Client: The target is ribosomal RNA large subunit methyltransferase H from Bacteroidota.

Target sequence: MKITLLAVGKTREAYLKEGQNEYLKRLFRYVPFEYRELPDVKGKNLKEEQIREKEAERIIRSIPAGDRIILFDERGEQYSSEGLARWLQRQMMEGSRNICLVIGGPYGFSSRVRKAADQELSLSRLTFSHQMVRLIILEQLYRAFTILKGEPYHHS

Starting minibinder: GRLYIIKIIMEIQYNDSDEIIEKELEIEFTETPGQSLDDYIEEIIQELKKLARKEKFSAKTKLVIAVNGDPDEEEFVYFQVN

Backbone model:
Amino acid sequence: MKITLLAVGKTREAYLKEGQNEYLKRLFRYVPFEYRELPDVKGKNLKEEQIREKEAERIIRSIPAGDRIILFDERGEQYSSEGLARWLQRQMMEGSRNICLVIGGPYGFSSRVRKAADQELSLSRLTFSHQMVRLIILEQLYRAFTILKGEPYHHS
Amino acid sequence: GRLYIIKIIMEIQYNDSDEIIEKELEIEFTETPGQSLDDYIEEIIQELKKLARKEKFSAKTKLVIAVNGDPDEEEFVYFQVN
């Protein structure tokens, strides 16, 4: 099983890029993994709905064919660290489908993207900066793999 | 079709060495009705995997993909070869 993580927008802060590189290196050891940063939508006088739709075009184009589509969204299901690990294990066991995890832009997802999704997950009820969320999700995926493999990292 | 400038940035480690060698390549890709950007990205990944097996290296790889070379319209793709 391959995991693809799509994020709308580039990471600009050096300390976040460094953190991302560290967790990408760790994740590459556990699973076939791709991380993609899509460009921000540019344009003056665009309404939020227009931005969401332009982002939707980029997101949908970038999702690998046949992937199970998982959105990170505030409305999604929340798990403990152990729960996320069990969720991940279930995805690996339920079939031959790869998974695509999507982090939306600042205005959330269009209805077109939501209709295409197989599931929605929520990282936290807390609000994180758009760039910070990517690092946190990478770390949480790594943590989930350490739980599944019984490796020392996660402590309850 | 759309023109893309694709920069391939690799941190290469040969199987028999601890040394990290950095390499950068730049290629052009024009999208056609029969071949999308995503199709071409997958081809790049598979060709790099084939090369790595033959030449016995692993590489942390980043693609920087720019529409018409525009740095404001860049997509990044991160993956591991071997």

Consultant: All structures and binding effects here are predictions, so experiments might show something different.

Client: What do p.Glu73Asn and p.Val77Glu do to the binder?

Consultant: Computed binding goes down sharply. Originally, Val77 rests against target Arg36 and Glu73 grazes target Pro39 and Lys42. The candidate has no reliable placement, and either substitution could be responsible.

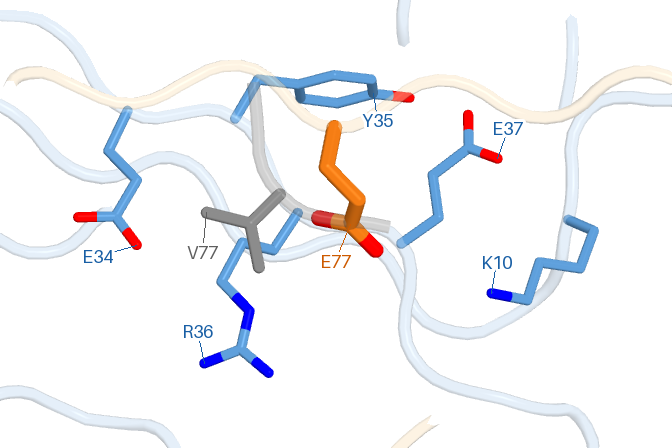
Binder p.Val77Glu near target Arg36, with the old side chain gray, the new one orange and target residues blue. Each close-up shows one of several predicted models, with close polar atoms joined by dashes; the text follows the consensus of the predictions, so the two can differ.

Client: What about p.Tyr78Leu, in the fourth strand?

Consultant: The modelled interface deteriorates. Leucine keeps the backbone hydrogen bond and packing with target Tyr35 but loses target Leu24, perhaps for lack of reach. Binder Phe76 gains contact with Tyr35, while it and Glu74 lose interactions with target Lys10.

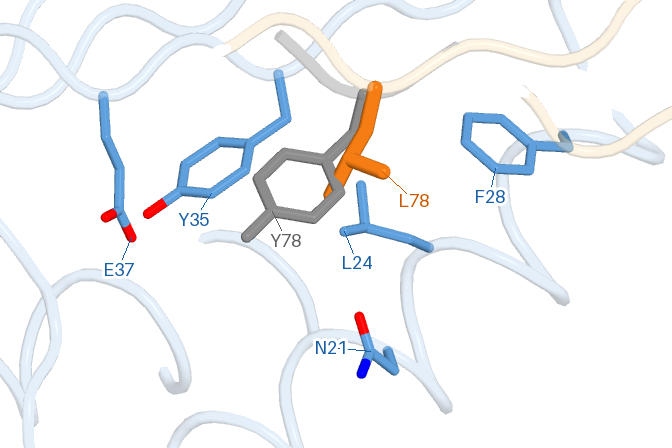
Binder p.Tyr78Leu with target Leu24 and Tyr35.

Client: And p.Phe79Ile, next door?

Consultant: Predicted affinity is about the same. Phenylalanine only brushes target Phe28, Phe33 and Glu34, and isoleucine settles against Glu34 without evident benefit.

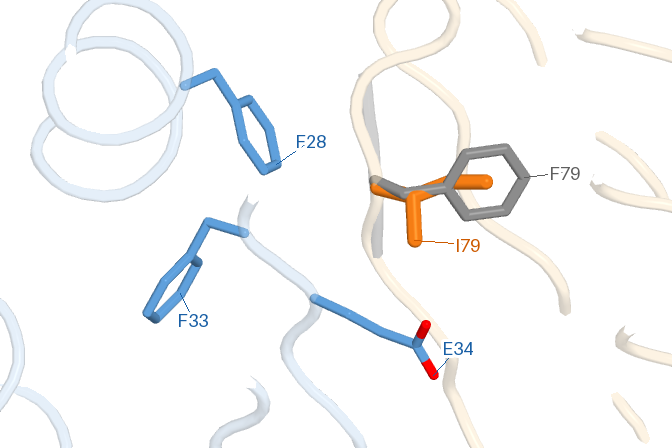
Binder p.Phe79Ile with target Phe28, Phe33 and Glu34.

Client: How does p.Tyr4Phe fare?

Consultant: Computed binding holds steady. Neither ring makes lasting target contact from this first-strand position. The starting design remains the parent sequence, on which candidates are built.

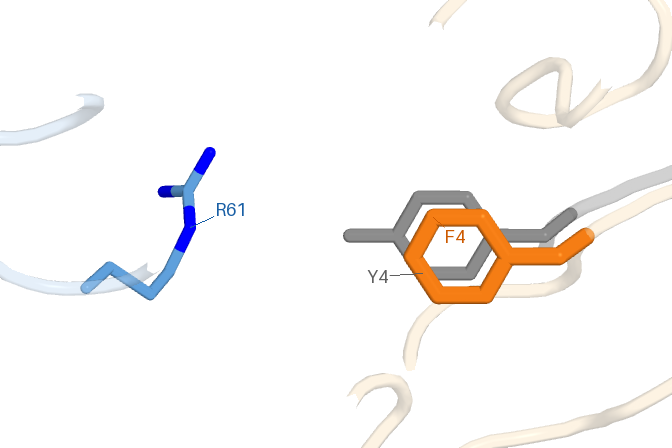
Binder p.Tyr4Phe with target Arg61.

Client: What if p.Tyr78Asp comes with p.Phe79Gln?

Consultant: That pair is expected to reduce affinity greatly. No dependable complex emerges. Replacing two aromatic residues with polar ones may strip away packing, including Tyr78's against target Leu24 and Tyr35, but their effects cannot be separated here.

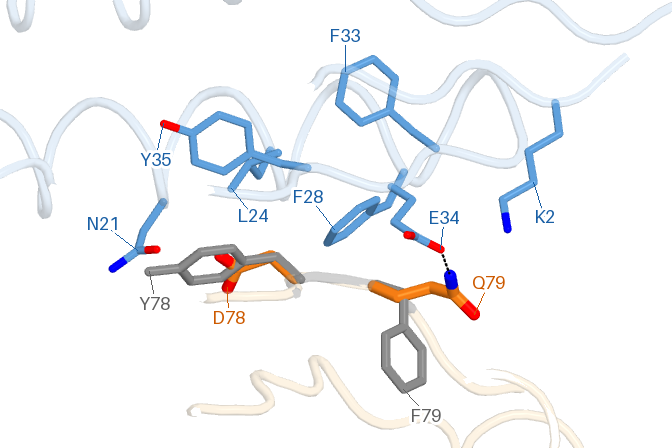
Binder p.Tyr78Asp and p.Phe79Gln with target Leu24, Phe28 and Tyr35.

Client: What happens with p.Asp38Asn, in the first helix?

Consultant: The modelled interface improves, and this becomes the parent sequence. Aspartate's salt bridge to target Arg36 gives way to a hydrogen bond, and asparagine also touches target Ser62 and bonds to the backbone of target Ile63. An amide can donate hydrogen bonds as well as accept them, which may suit this site.

Elsewhere, binder Tyr4 and Glu31 engage target Arg61, and binder Glu42 pairs with target Lys2, while binder Pro71 and Glu74 lose bonds to target Lys10. The gain may therefore extend beyond position 38.

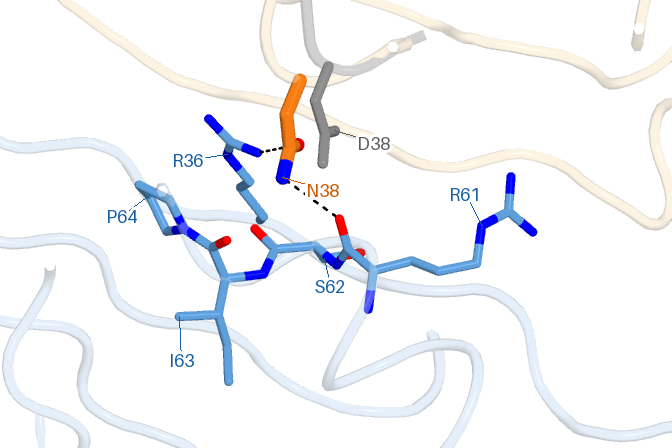
Binder p.Asp38Asn with target Arg36, Ser62 and Ile63.

Client: And p.Lys60Phe, in the third strand?

Consultant: This substitution is expected to enhance affinity, and it is carried forward. Lysine scarcely reaches target Phe28 in the parent sequence, whereas phenylalanine lies against Asn21, Leu24, Lys25 and Phe28 on the target helix. The ring probably helps by covering their nonpolar surfaces. Binder Glu11 also gains a salt bridge to target Lys25, although the recently gained bonds to target Arg61 and Ile63 drop away.

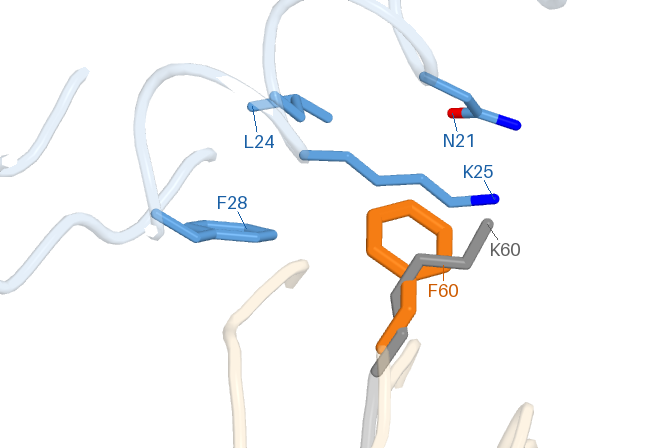
Binder p.Lys60Phe with target Asn21, Leu24, Lys25 and Phe28.

Client: How about p.Tyr4Trp with p.Asn38Tyr?

Consultant: Computed binding goes down. In the parent sequence, Asn38 hydrogen-bonds to target Arg36 and the backbone of target Arg61; tyrosine merely skims that area. Trp4 lacks even Tyr4's glancing contact with Arg61. The lost bonds are a plausible cause, though neither substitution is seen alone.

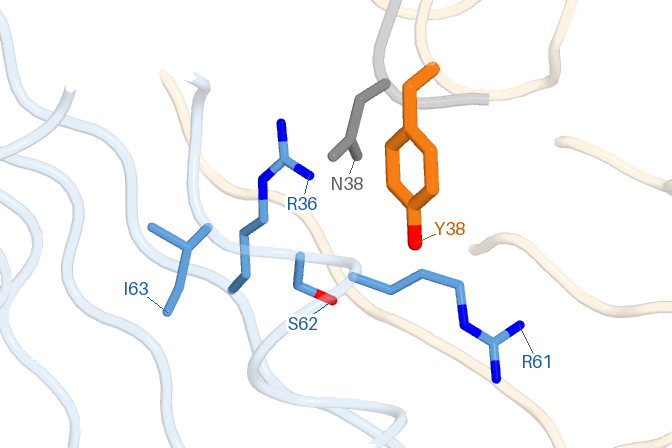
Binder p.Asn38Tyr with target Arg36, Arg61 and Ser62.

Client: What does p.Glu73Val do?

Consultant: The modelled interface deteriorates severely. In the current parent sequence, this loop glutamate forms a salt bridge with target Arg58, and with valine the binder cannot be placed reliably. That suggests the charge pairing matters.

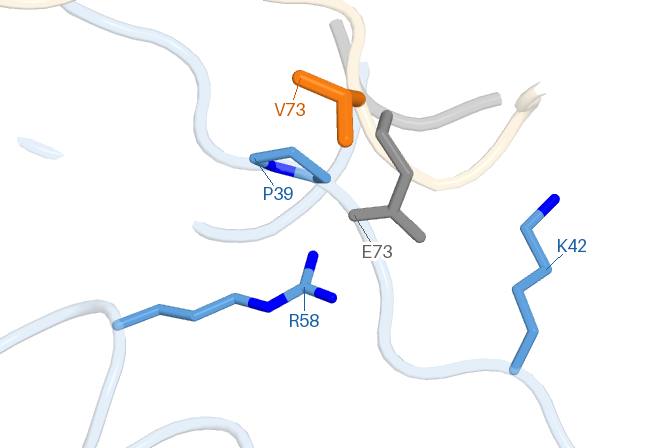
Binder p.Glu73Val with target Pro39, Lys42 and Arg58.

Client: And p.Phe60Glu?

Consultant: It is expected to reduce affinity. The ring's broad contact with the target helix shrinks to a light touch on Lys25, and binder Glu11 loses its salt bridge there. Binder Asn38 also loses its bond to target Arg61. A complementary charge apparently cannot replace the packing.

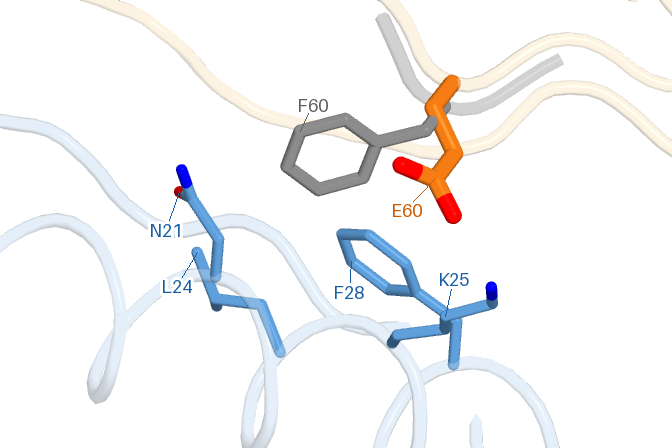
Binder p.Phe60Glu with target Leu24, Lys25 and Phe28.

Client: What comes of p.Ile45Gln with p.Val67Pro?

Consultant: Computed binding goes up, and both join the parent sequence. In the first helix, Ile45 hardly meets target Glu34, whereas glutamine hydrogen-bonds to it. Binder Glu42 loses its salt bridge to target Lys2 but also no longer sits near the like charge of Glu34. Position 67, in the third strand, has no stable target contact either way. A better polar match around Glu34 could explain the gain, but neither substitution can take sole credit.

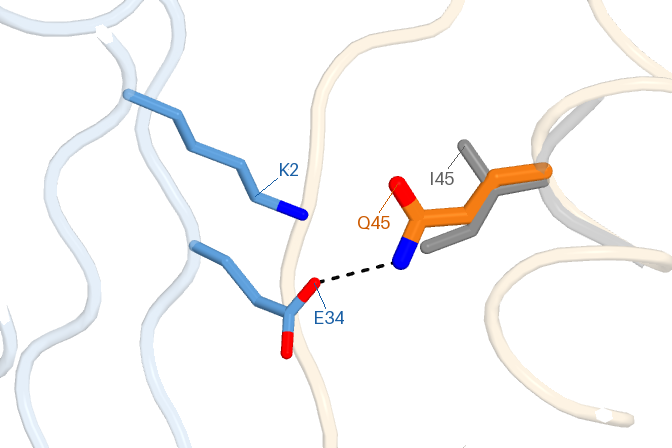
Binder p.Ile45Gln with target Lys2 and Glu34.

Client: How does p.Tyr78Phe compare?

Consultant: The modelled interface is essentially unchanged. Phenylalanine preserves the packing against target Leu24 and Tyr35 and the backbone bond, so the hydroxyl looks dispensable. Tyr78 stays.

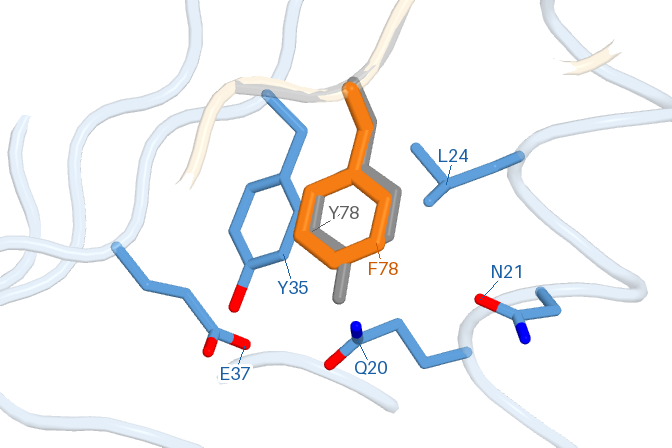
Binder p.Tyr78Phe with target Leu24 and Tyr35.

Client: What about p.Phe60Tyr together with p.Tyr78Asp?

Consultant: Together they are expected to reduce affinity. Tyr60 keeps target Lys25 and Phe28 and hydrogen-bonds to target Asn21, but loses target Leu24. Asp78 retains tyrosine's contacts with target Leu24 and Tyr35, so contacts alone do not settle the cause.

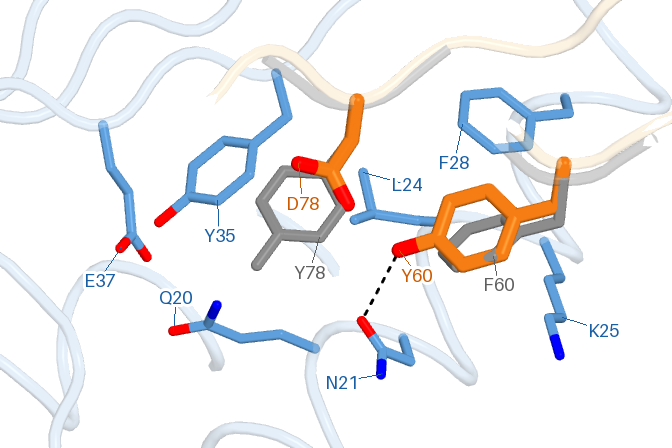
Binder p.Phe60Tyr and p.Tyr78Asp with target Asn21, Leu24, Phe28 and Tyr35.

Client: And p.Phe76Tyr, in the fourth strand?

Consultant: Computed binding stays level. Either ring lies against target Lys10 and Glu37, and the backbone hydrogen bond to Glu37 persists.

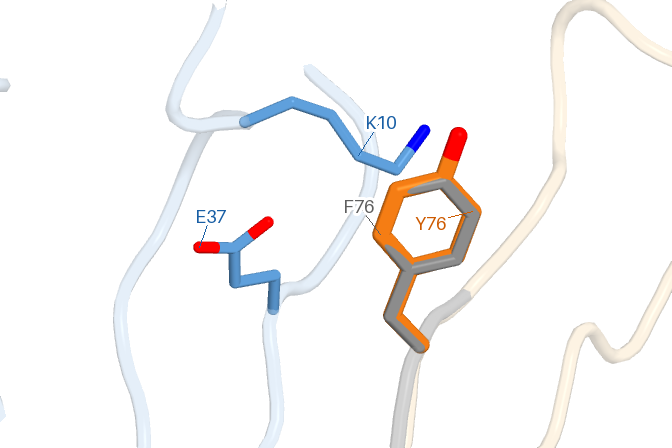
Binder p.Phe76Tyr with target Lys10 and Glu37.

Client: What does p.Phe60Tyr do alone?

Consultant: Expected affinity is much the same, so Phe60 stays. Tyrosine covers the same target helix residues and adds a hydrogen bond to Asn21. This points to Asp78 as the likely liability in the earlier pair, perhaps because it puts a charge against nonpolar surface.

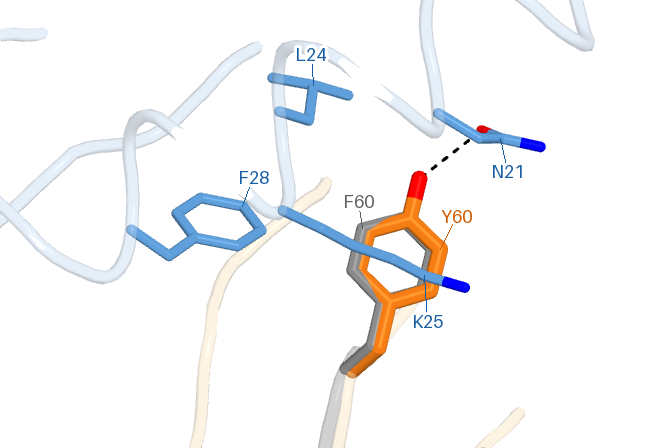
Binder p.Phe60Tyr with target Asn21, Leu24, Lys25 and Phe28.

Client: How about p.Asp72Glu?

Consultant: The modelled interface neither improves nor deteriorates. Both acidic side chains make only glancing contact from this loop with target Pro39 and Lys42.

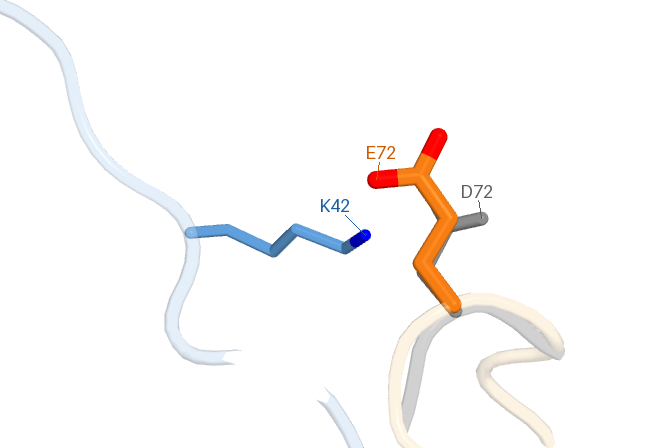
Binder p.Asp72Glu with target Lys42.

Client: And p.Tyr78Trp with p.Phe79Trp?

Consultant: No clear change in affinity is predicted. Trp78 keeps tyrosine's contacts and also reaches target Glu37, while position 79 still only brushes target Phe28 and Phe33. The larger rings seem tolerated but are not carried forward.

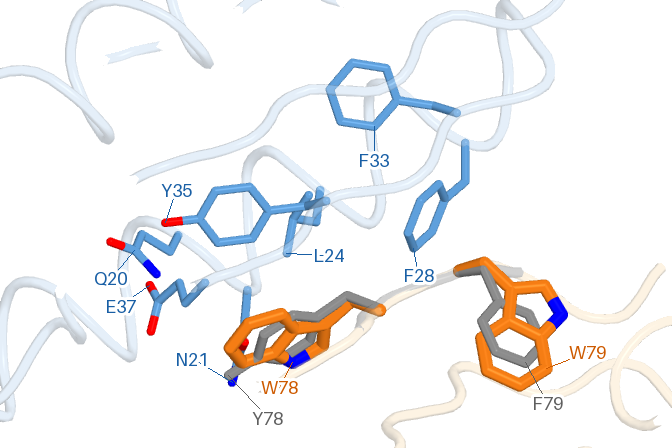
Binder p.Tyr78Trp and p.Phe79Trp with target Leu24, Phe28, Tyr35 and Glu37.

Client: What happens with p.Ile12Val?

Consultant: Computed binding is about unchanged. Neither side chain consistently touches the target from this first-strand position, and Ile12 stays.

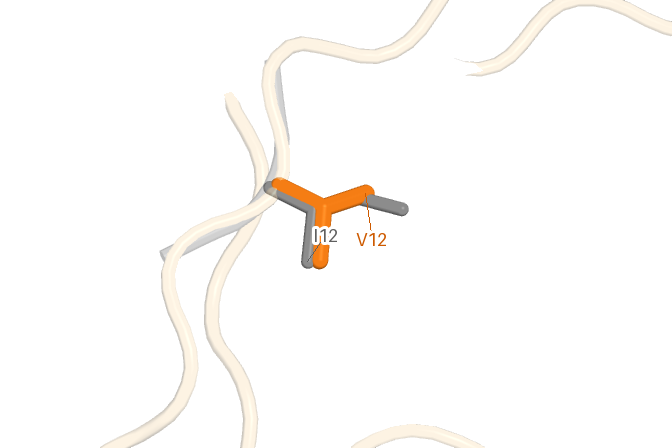
Binder p.Ile12Val, with no target residue close enough to show.

Client: Which candidate ranks highest overall?

Consultant: The one carrying p.Asp38Asn, p.Ile45Gln, p.Lys60Phe and p.Val67Pro. Its interface is confidently modelled, and its computed binding is far above the start's.

Its sequence: GRLYIIKIIMEIQYNDSDEIIEKELEIEFTETPGQSLNDYIEEIQQELKKLARKEKFSAFTKLVIAPNGDPDEEEFVYFQVN

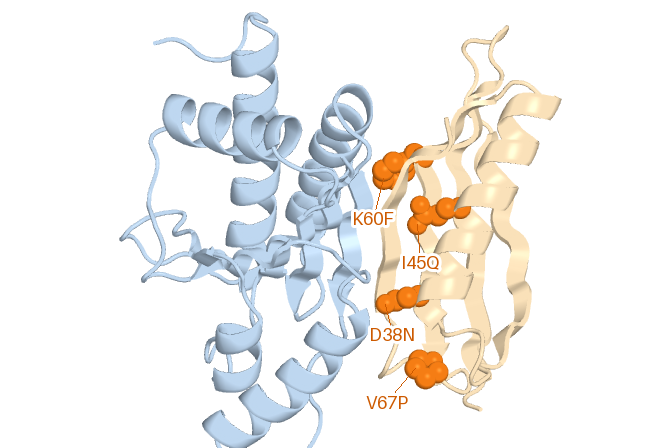
The whole final complex, with the target pale blue, the binder pale orange and side chains that differ from the start as orange spheres.

Client: So what does this target want from a binder?

Consultant: The predictions favor a strand that pairs with the target's own, through backbone bonds from binder positions 76 and 78 to target Glu37 and Tyr35. Phenylalanine or tyrosine serves at both. Alongside them, binder Glu75 rests on target Leu38 and Pro39, binder Val77 on target Glu34 and Arg36, and binder Gln80 on target Phe28.

They also favor an aromatic ring at binder position 60, covering the target helix around Leu24 and Phe28. Polar partners complete the interface: binder Asn38 for target Arg36 and the Arg61 backbone, binder Glu73 for target Arg58, and binder Glu11 for target Lys25. Binder Gln45 meets target Glu34, though its benefit is seen only together with Pro67.

The predictions argue against glutamate at binder position 60, leucine or probably aspartate at 78, and valine at 73. Tyrosine at 38 and glutamate at 77 are suspect, but appear only in paired substitutions. Conservative changes at 4, 12, 72 and 79 make little computed difference.